# Designing a minibinder for an EF-hand domain-containing protein

The target is an EF-hand domain-containing protein from Gnathostomata.

Target sequence: MADDKEAAEALIAELQKNIKDAFAVFDHESNNSVDVREIGTIIRSLGCCPSEGELHELLAEVEEEEPTGYIQLDKFLPMMTRVLLERK

Starting binder: MRAVRLIRSMRRLARRARRDPRFFRRALRESERLLDELAGIVGPDDRALQRVELLVRAGRDNPAYQYEDHGGWLDDFERLLEDFERAVRRR

Modelled complex:
Amino acid sequence: MADDKEAAEALIAELQKNIKDAFAVFDHESNNSVDVREIGTIIRSLGCCPSEGELHELLAEVEEEEPTGYIQLDKFLPMMTRVLLERK
Amino acid sequence: MRAVRLIRSMRRLARRARRDPRFFRRALRESERLLDELAGIVGPDDRALQRVELLVRAGRDNPAYQYEDHGGWLDDFERLLEDFERAVRRR
């Protein structure tokens, strides 16, 4: 039986679809990036209630070493997947 | 304009919810009705509408907002509504 692995893969795929869909609504240029000022709103749109300190730490995780003012989906998606999998 | 009046009604709901946390769930239910009506006016694919819809759904589906600091959520909601009103006025 591989049912537990299939269920876990389906959950992750569903979470990642939801994350991508929320991110895309704020992606003005359709280039898989968003203005850094939108990140808190996107996280709250996915059902999380971060404190200001938690938000600061999450943002630091996904910003480039040289900040551009934009956050890339390929950085946001793994971070947000982890966050949603960890929450109760 | 009908769309502007509906958006302003949601802004009033947000301000009431900030003053009275017991009103928060009712404000969300009323906002959902107003957003359904707005979808008919501006189109269901309007991006400003979709951003507000995502945030409202998150607020309804997550009971933590009833007991946690939902001021950040309300700040986002009011900002998105201001953006939506500006987008409608530019038409």
């Amino acid at each position: 039986m591989a049912d537990d692995k299939e269920a876990a893969e389906a959950l992750i795929a569903e979470l990642q679809k939801n994350i991508k869909d929320a991110f895309a609504v704020f992606d003005h240029e359709s280039n898989n990036s968003v203005d850094v000022r939108e990140i808190g709103t996107i996280i709250r749109s996915l059902g999380c209630c971060p404190s200001e300190g938690e938000l600061h730490e999450l943002l630091a995780e996904v910003e480039e070493e040289e900040p551009t003012g934009y956050i890339q989906l390929d950085k946001f998606l793994p971070m947000m997947t982890r966050v949603l999998l960890e929450r109760k | 304009m009908r769309a502007v009046r509906l958006i302003r009604s949601m802004r009033r709901l947000a301000r009431r919810a900030r003053r009275d946390p017991r009103f928060f769930r009712r404000a969300l239910r009323e906002s959902e009705r107003l957003l359904d009506e707005l979808a008919g006016i501006v189109g269901p694919d309007d991006r400003a509408l979709q951003r507000v819809e995502l945030l409202v759904r998150a607020g309804r589906d997550n009971p933590a907002y009833q007991y946690e600091d939902h001021g950040g959520w309300l700040d986002d909601f009011e900002r998105l509504l201001e953006d939506f009103e500006r987008a409608v006025r530019r038409r």

Every structure and outcome here is computed, with effects judged by comparing predicted interfaces rather than by measurement.

1. The candidate A58Y+Y65R sends predicted binding sharply downward from the starting design, our first template. The binder's A58, in helix 3, rests against target S45, and tyrosine extends that contact to L46. But Y65, in helix 4, hydrogen-bonds to the target backbone at R44 and C48 and packs against C49, whereas arginine merely grazes G47. Binder N62 also loses its hydrogen bond to target G47. A flexible, charged chain is probably a poor substitute for the ring.

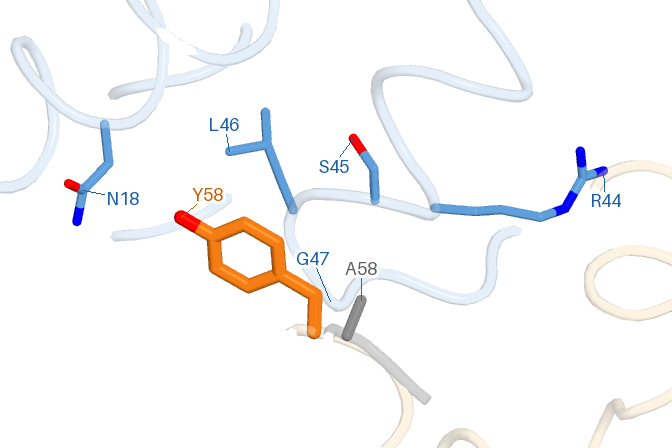
A58Y near target S45 and L46, with the old side chain gray, the new one orange and target residues blue. Each close-up shows one of several predicted models, with close polar atoms joined by dashes; only those that persist from model to model count as bonds in the text.

2. With A58T+Y65F, the modelled grip on the target loosens greatly. Threonine adds a hydrogen bond to the backbone of target S45 and reaches G47. Phenylalanine stays against target C49 but lacks the hydroxyl for tyrosine's backbone bonds. Either swap could be responsible, though both candidates that enlarge binder A58 have fared badly, hinting that it has little room.

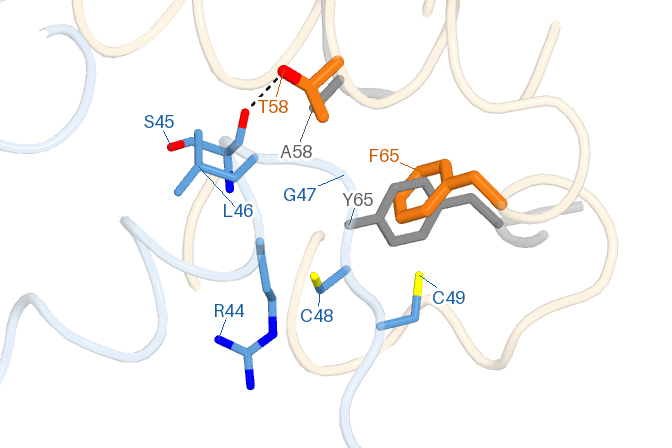
A58T+Y65F beside target residues R44 through C49.

3. With R51L+L55F, affinity is expected to fall steeply. Both swaps lie in binder helix 3, where R51 hydrogen-bonds to the backbone of target V25 and lies against V25 and F26, while L55 contacts target R44. The candidate has no reliable modelled pose, so its new contacts are unknown. Leucine cannot make arginine's side-chain hydrogen bond, and phenylalanine may be too bulky.

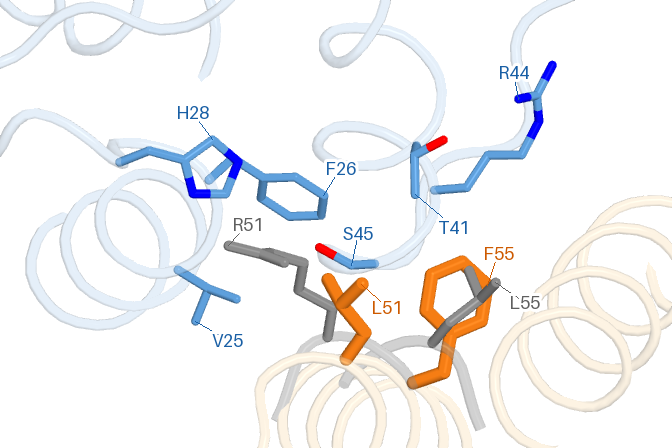
R51L+L55F with target V25, F26, T41 and R44.

4. The bottom line on R47I+R51L is much poorer predicted binding. Again the binder cannot be placed with confidence. Its R47, also in helix 3, only brushes target A24 and V25 in the template. Suspicion therefore falls on R51L, shared with the previous candidate, although that swap is never tested alone.

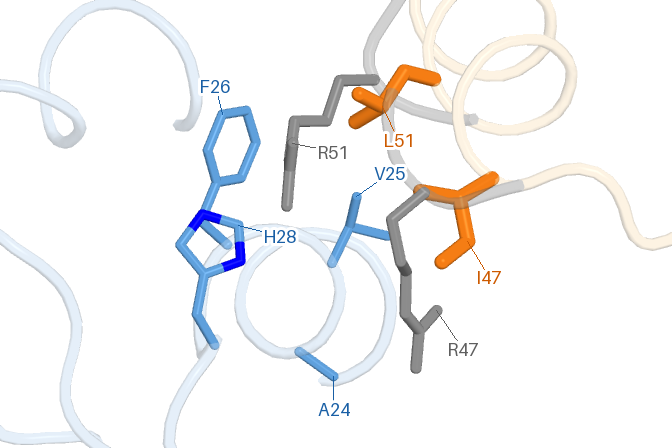
R47I+R51L near target A24, V25, F26 and H28.

5. As a variant of the template, Y65F+W73F is predicted to be a stronger binder. F65 gives up tyrosine's hydrogen bonds but packs along target R44, G47, C48 and C49. Position 73, in binder helix 5, only skims target R44 with either ring. Meanwhile the binder's loop residue D69 gains a salt bridge to target R44 and contact with C49. The smaller rings may let this region settle more snugly. Since Y65F also appeared in candidate 2, its partner swap seems to matter. Both swaps enter the template.

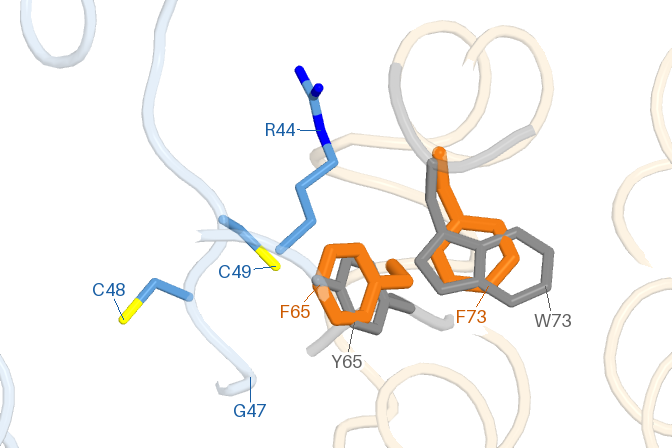
Y65F+W73F beside target R44, G47, C48 and C49.

6. For E32K+L38A, computed binding moves upward. Both positions are in binder helix 2, and neither touches the target steadily before or after. Binder Q50 even loses contact with target V25, so the contacts do not explain the gain. An effect on the binder's own fold or overall charge is possible. These swaps are also carried into the template.

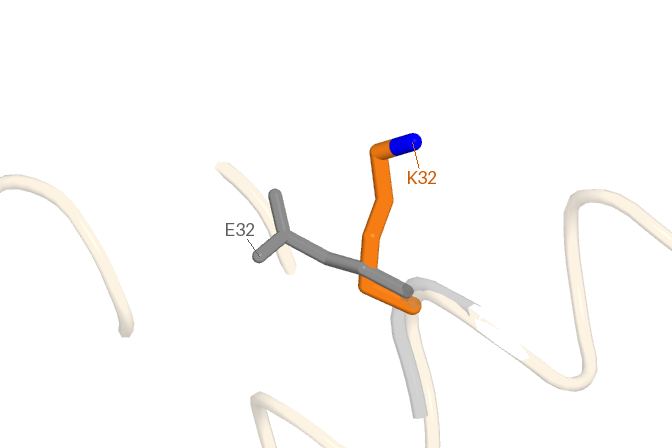
E32K, with no target residue near enough to be drawn.

7. The predicted grip of L54V+F65L is far looser than the template's. In helix 3, L54 sits against target A22 and S45, while valine touches F26 and S45. Leucine at 65 retains only C49 from the target stretch that phenylalanine covered. Binder N62 loses its hydrogen bond and binder L80 leaves target T41. Both replacements are still hydrophobic, which suggests that size and shape matter too.

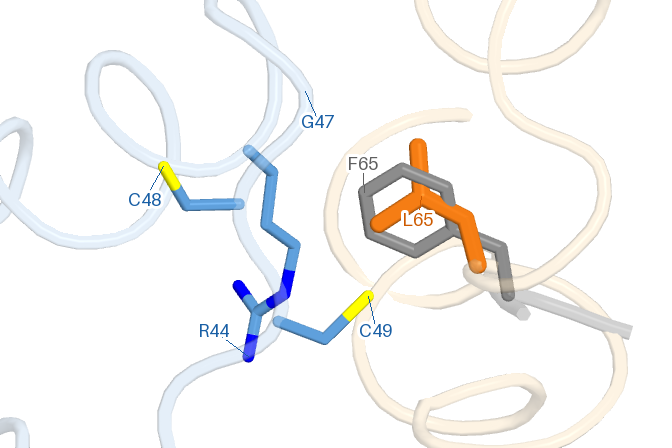
F65L with target R44, G47, C48 and C49.

8. With A64E+D69A, predicted affinity stays about where it is. Alanine at 69 gives up the salt bridge to target R44 and the contact with C49. In helix 4, where A64 hardly reached target C49, glutamate now rests on it and forms a salt bridge with target R87. One charge pair may compensate for the other, or neither may matter much. The template is unchanged.

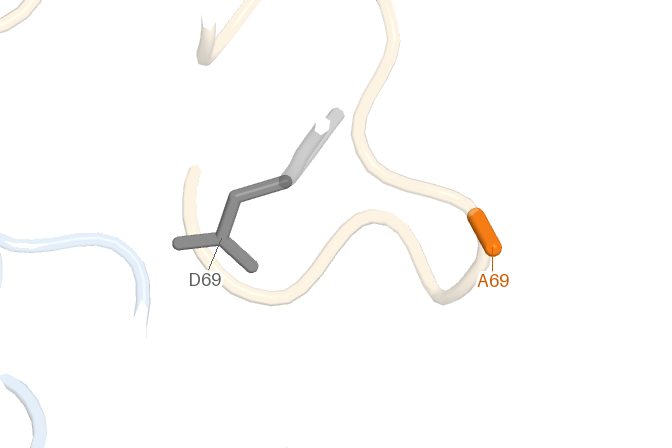
D69A, with the old binder overlaid on the new pose and no target residue close enough to draw.

9. The verdict on R51K+R79P is much weaker modelled binding. In the template, R51 also hydrogen-bonds to target H28. Lysine keeps that bond and the packing on target V25 and F26, and adds a salt bridge to E38, but loses the V25 backbone bond. Proline erases binder R79's salt bridge to target E38 and hydrogen bond to T41. It also tends to disrupt helices, making this swap in helix 5 the likelier culprit.

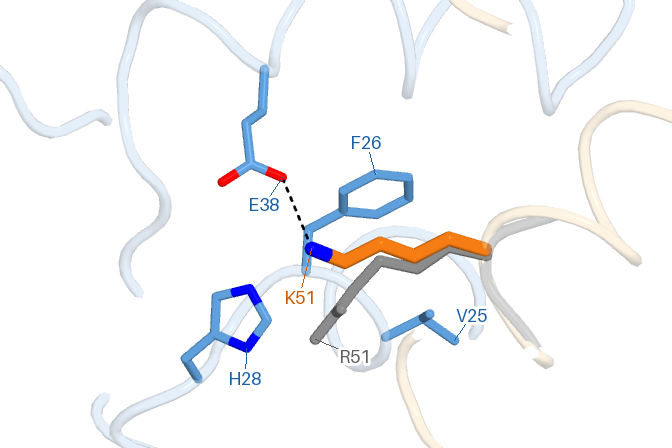
R51K among target V25, F26, H28 and E38.

10. Next to the template, R47Y+A64F is expected to be a far weaker binder. The original residues only graze target V25 and C49, respectively, and neither new ring finds a steady contact. The damage may be indirect: binder R51 trades its hydrogen bonds to target V25 and H28 for a salt bridge with E38, and binder L55 slips off target R44.

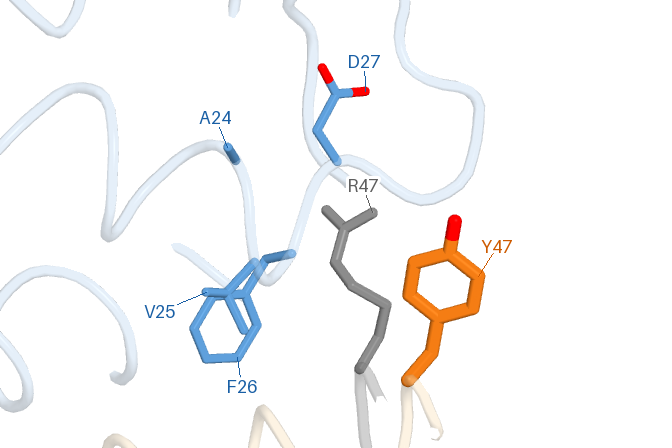
R47Y near target A24, V25, F26 and D27.

11. For L54W+D76K, predicted binding heads steeply downward. No dependable pose emerges. In the template, D76 in helix 5 hydrogen-bonds to target T41 and forms a salt bridge with R44, so lysine would set one positive charge against another. Tryptophan may also overfill leucine's place by target A22 and S45. Either could be enough to upset the interface.

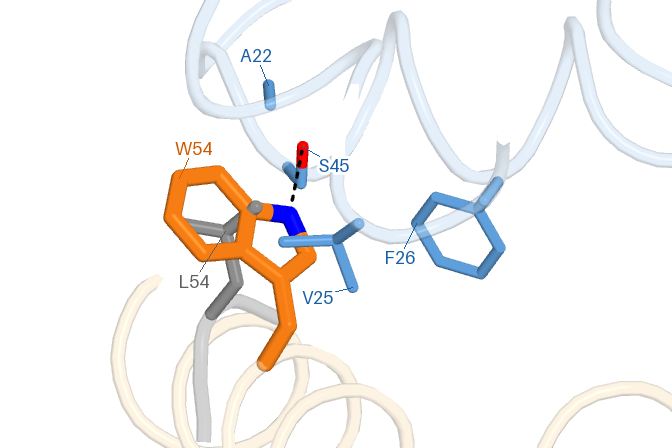
L54W with target A22, V25, F26 and S45.

12. Under R51F+L80V, the computed hold on the target slackens drastically. The binder's placement is again uncertain. Phenylalanine cannot supply R51's hydrogen bonds to target V25 and H28, and valine in helix 5 may be too short to reach target T41 as L80 does. Every candidate with a nonpolar residue at binder position 51 has lacked a trustworthy pose, suggesting a need for a polar tip.

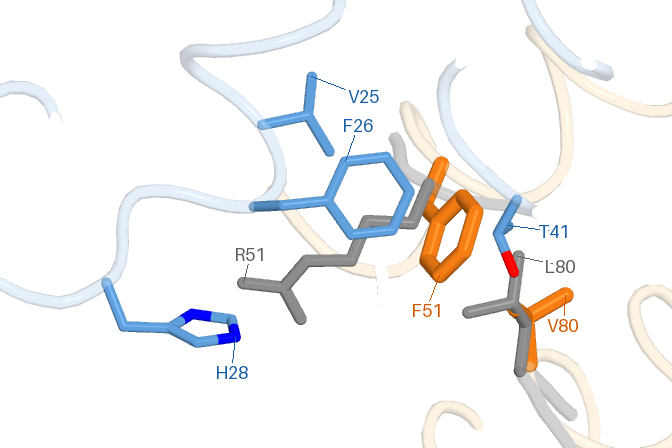
R51F+L80V beside target V25, F26, H28 and T41.

13. With R47K+L55V, affinity is predicted to drop a long way. Lysine keeps position 47 positive and, like arginine, scarcely meets the target. Valine loses L55's packing against target R44 and just brushes T41 and S45, while binder L80 also comes away from T41. The contacts point toward position 55, where leucine's longer reach seems useful.

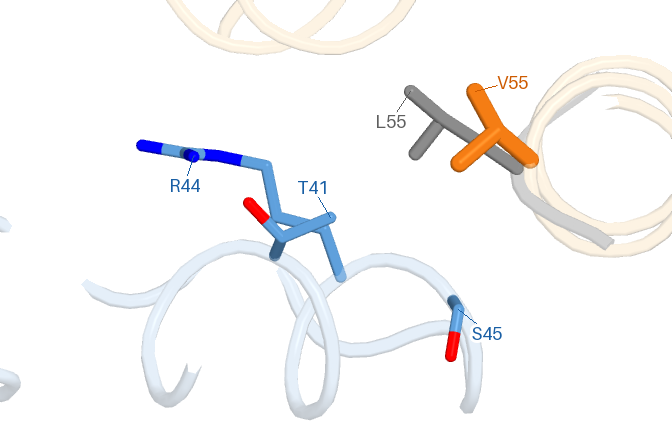
L55V near target T41, R44 and S45.

14. The upshot of R47T+L55H is far poorer predicted binding. Threonine, like the arginine it replaces, makes only glancing contact with target V25. Histidine gains a hydrogen bond to target S45 but gives up the packing on R44. That looks like a poor trade, perhaps because leucine better suits the hydrocarbon part of the target arginine's side chain.

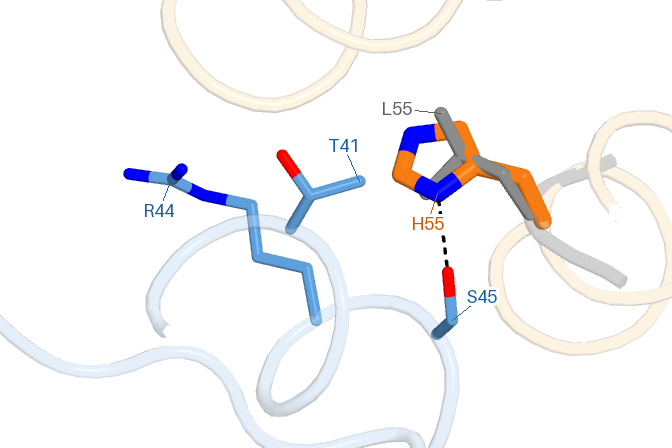
L55H with target T41, R44 and S45.

15. Compared with the template, F65Y+D76E is modelled as a much weaker binder. Tyrosine regains its backbone hydrogen bonds to target R44 and C48 while keeping the ring's packing. Glutamate preserves aspartate's interactions with target T41 and R44. Only binder R51's hydrogen bond to target H28 disappears, so the contacts hardly account for so large a drop. The longer acid or the restored hydroxyl may subtly shift the fit.

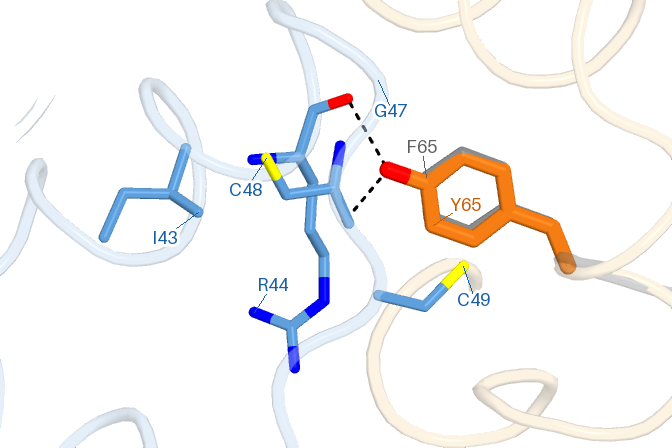
F65Y beside target I43, R44, G47, C48 and C49.

16. For L55T+D69Y, the direction of predicted binding is downward. Neither new residue keeps steady contact with the target, so R44 loses both the leucine's packing and the aspartate's salt bridge. Binder L80 also leaves target T41. Candidate 8 tolerated losing D69, which makes L55T the more natural suspect, although that candidate had a new salt bridge to fall back on.

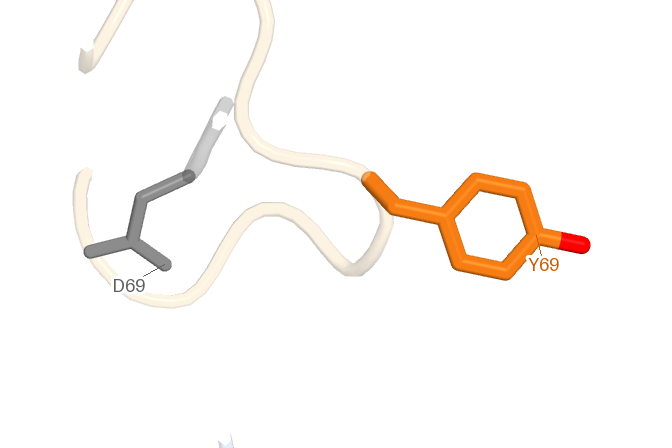
D69Y, with the old binder superimposed on the new pose and no target residue within drawing range.

The best design overall is candidate 6, which carries E32K+L38A+Y65F+W73F. It has a confidently modelled interface and is predicted to bind better than the starting design.

Final binder: MRAVRLIRSMRRLARRARRDPRFFRRALRESKRLLDEAAGIVGPDDRALQRVELLVRAGRDNPAFQYEDHGGFLDDFERLLEDFERAVRRR

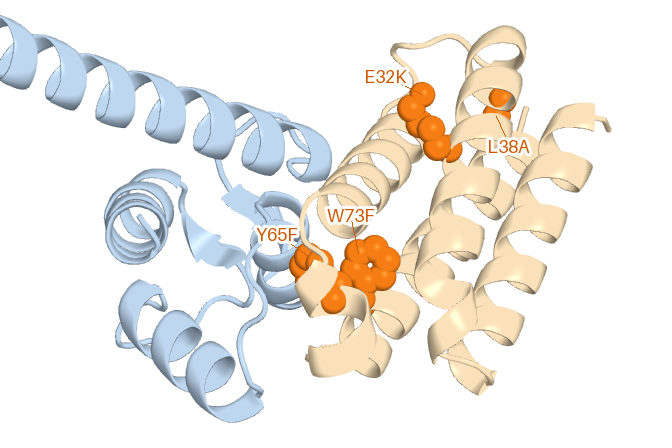
The whole final complex, with the target pale blue, the binder pale orange and side chains that differ from the start shown as orange spheres.

What does this target want? Since the swaps came in pairs, preferences at single positions remain inferences. On binder helix 3, the predictions favor arginine at 51, whose long chain packs against target V25 and F26 and whose polar tip can hydrogen-bond. They favor leucines at 54 and 55, against target A22, S45 and R44, and a small alanine at 58 beside S45.

At the target's G47 to C49 loop, the preference is for an aromatic ring at binder position 65, specifically phenylalanine paired with F73, while binder N62 hydrogen-bonds to the backbone. On helix 5, the predictions favor complementary charges, with binder D76 facing target R44 and binder R79 facing target E38. Both also hydrogen-bond to target T41, which binder L80 packs against. The binder's D69 salt bridge appears replaceable, and K32 with A38 is favored for reasons the contacts do not reveal.

The predictions argue against nonpolar residues at binder position 51, resizing 54, 55 or 58, removing the ring at 65, lengthening or reversing the charge of D76, and proline at 79. They also discourage adding rings at the fringe positions 47 and 64, or giving up close packing just to gain a hydrogen bond.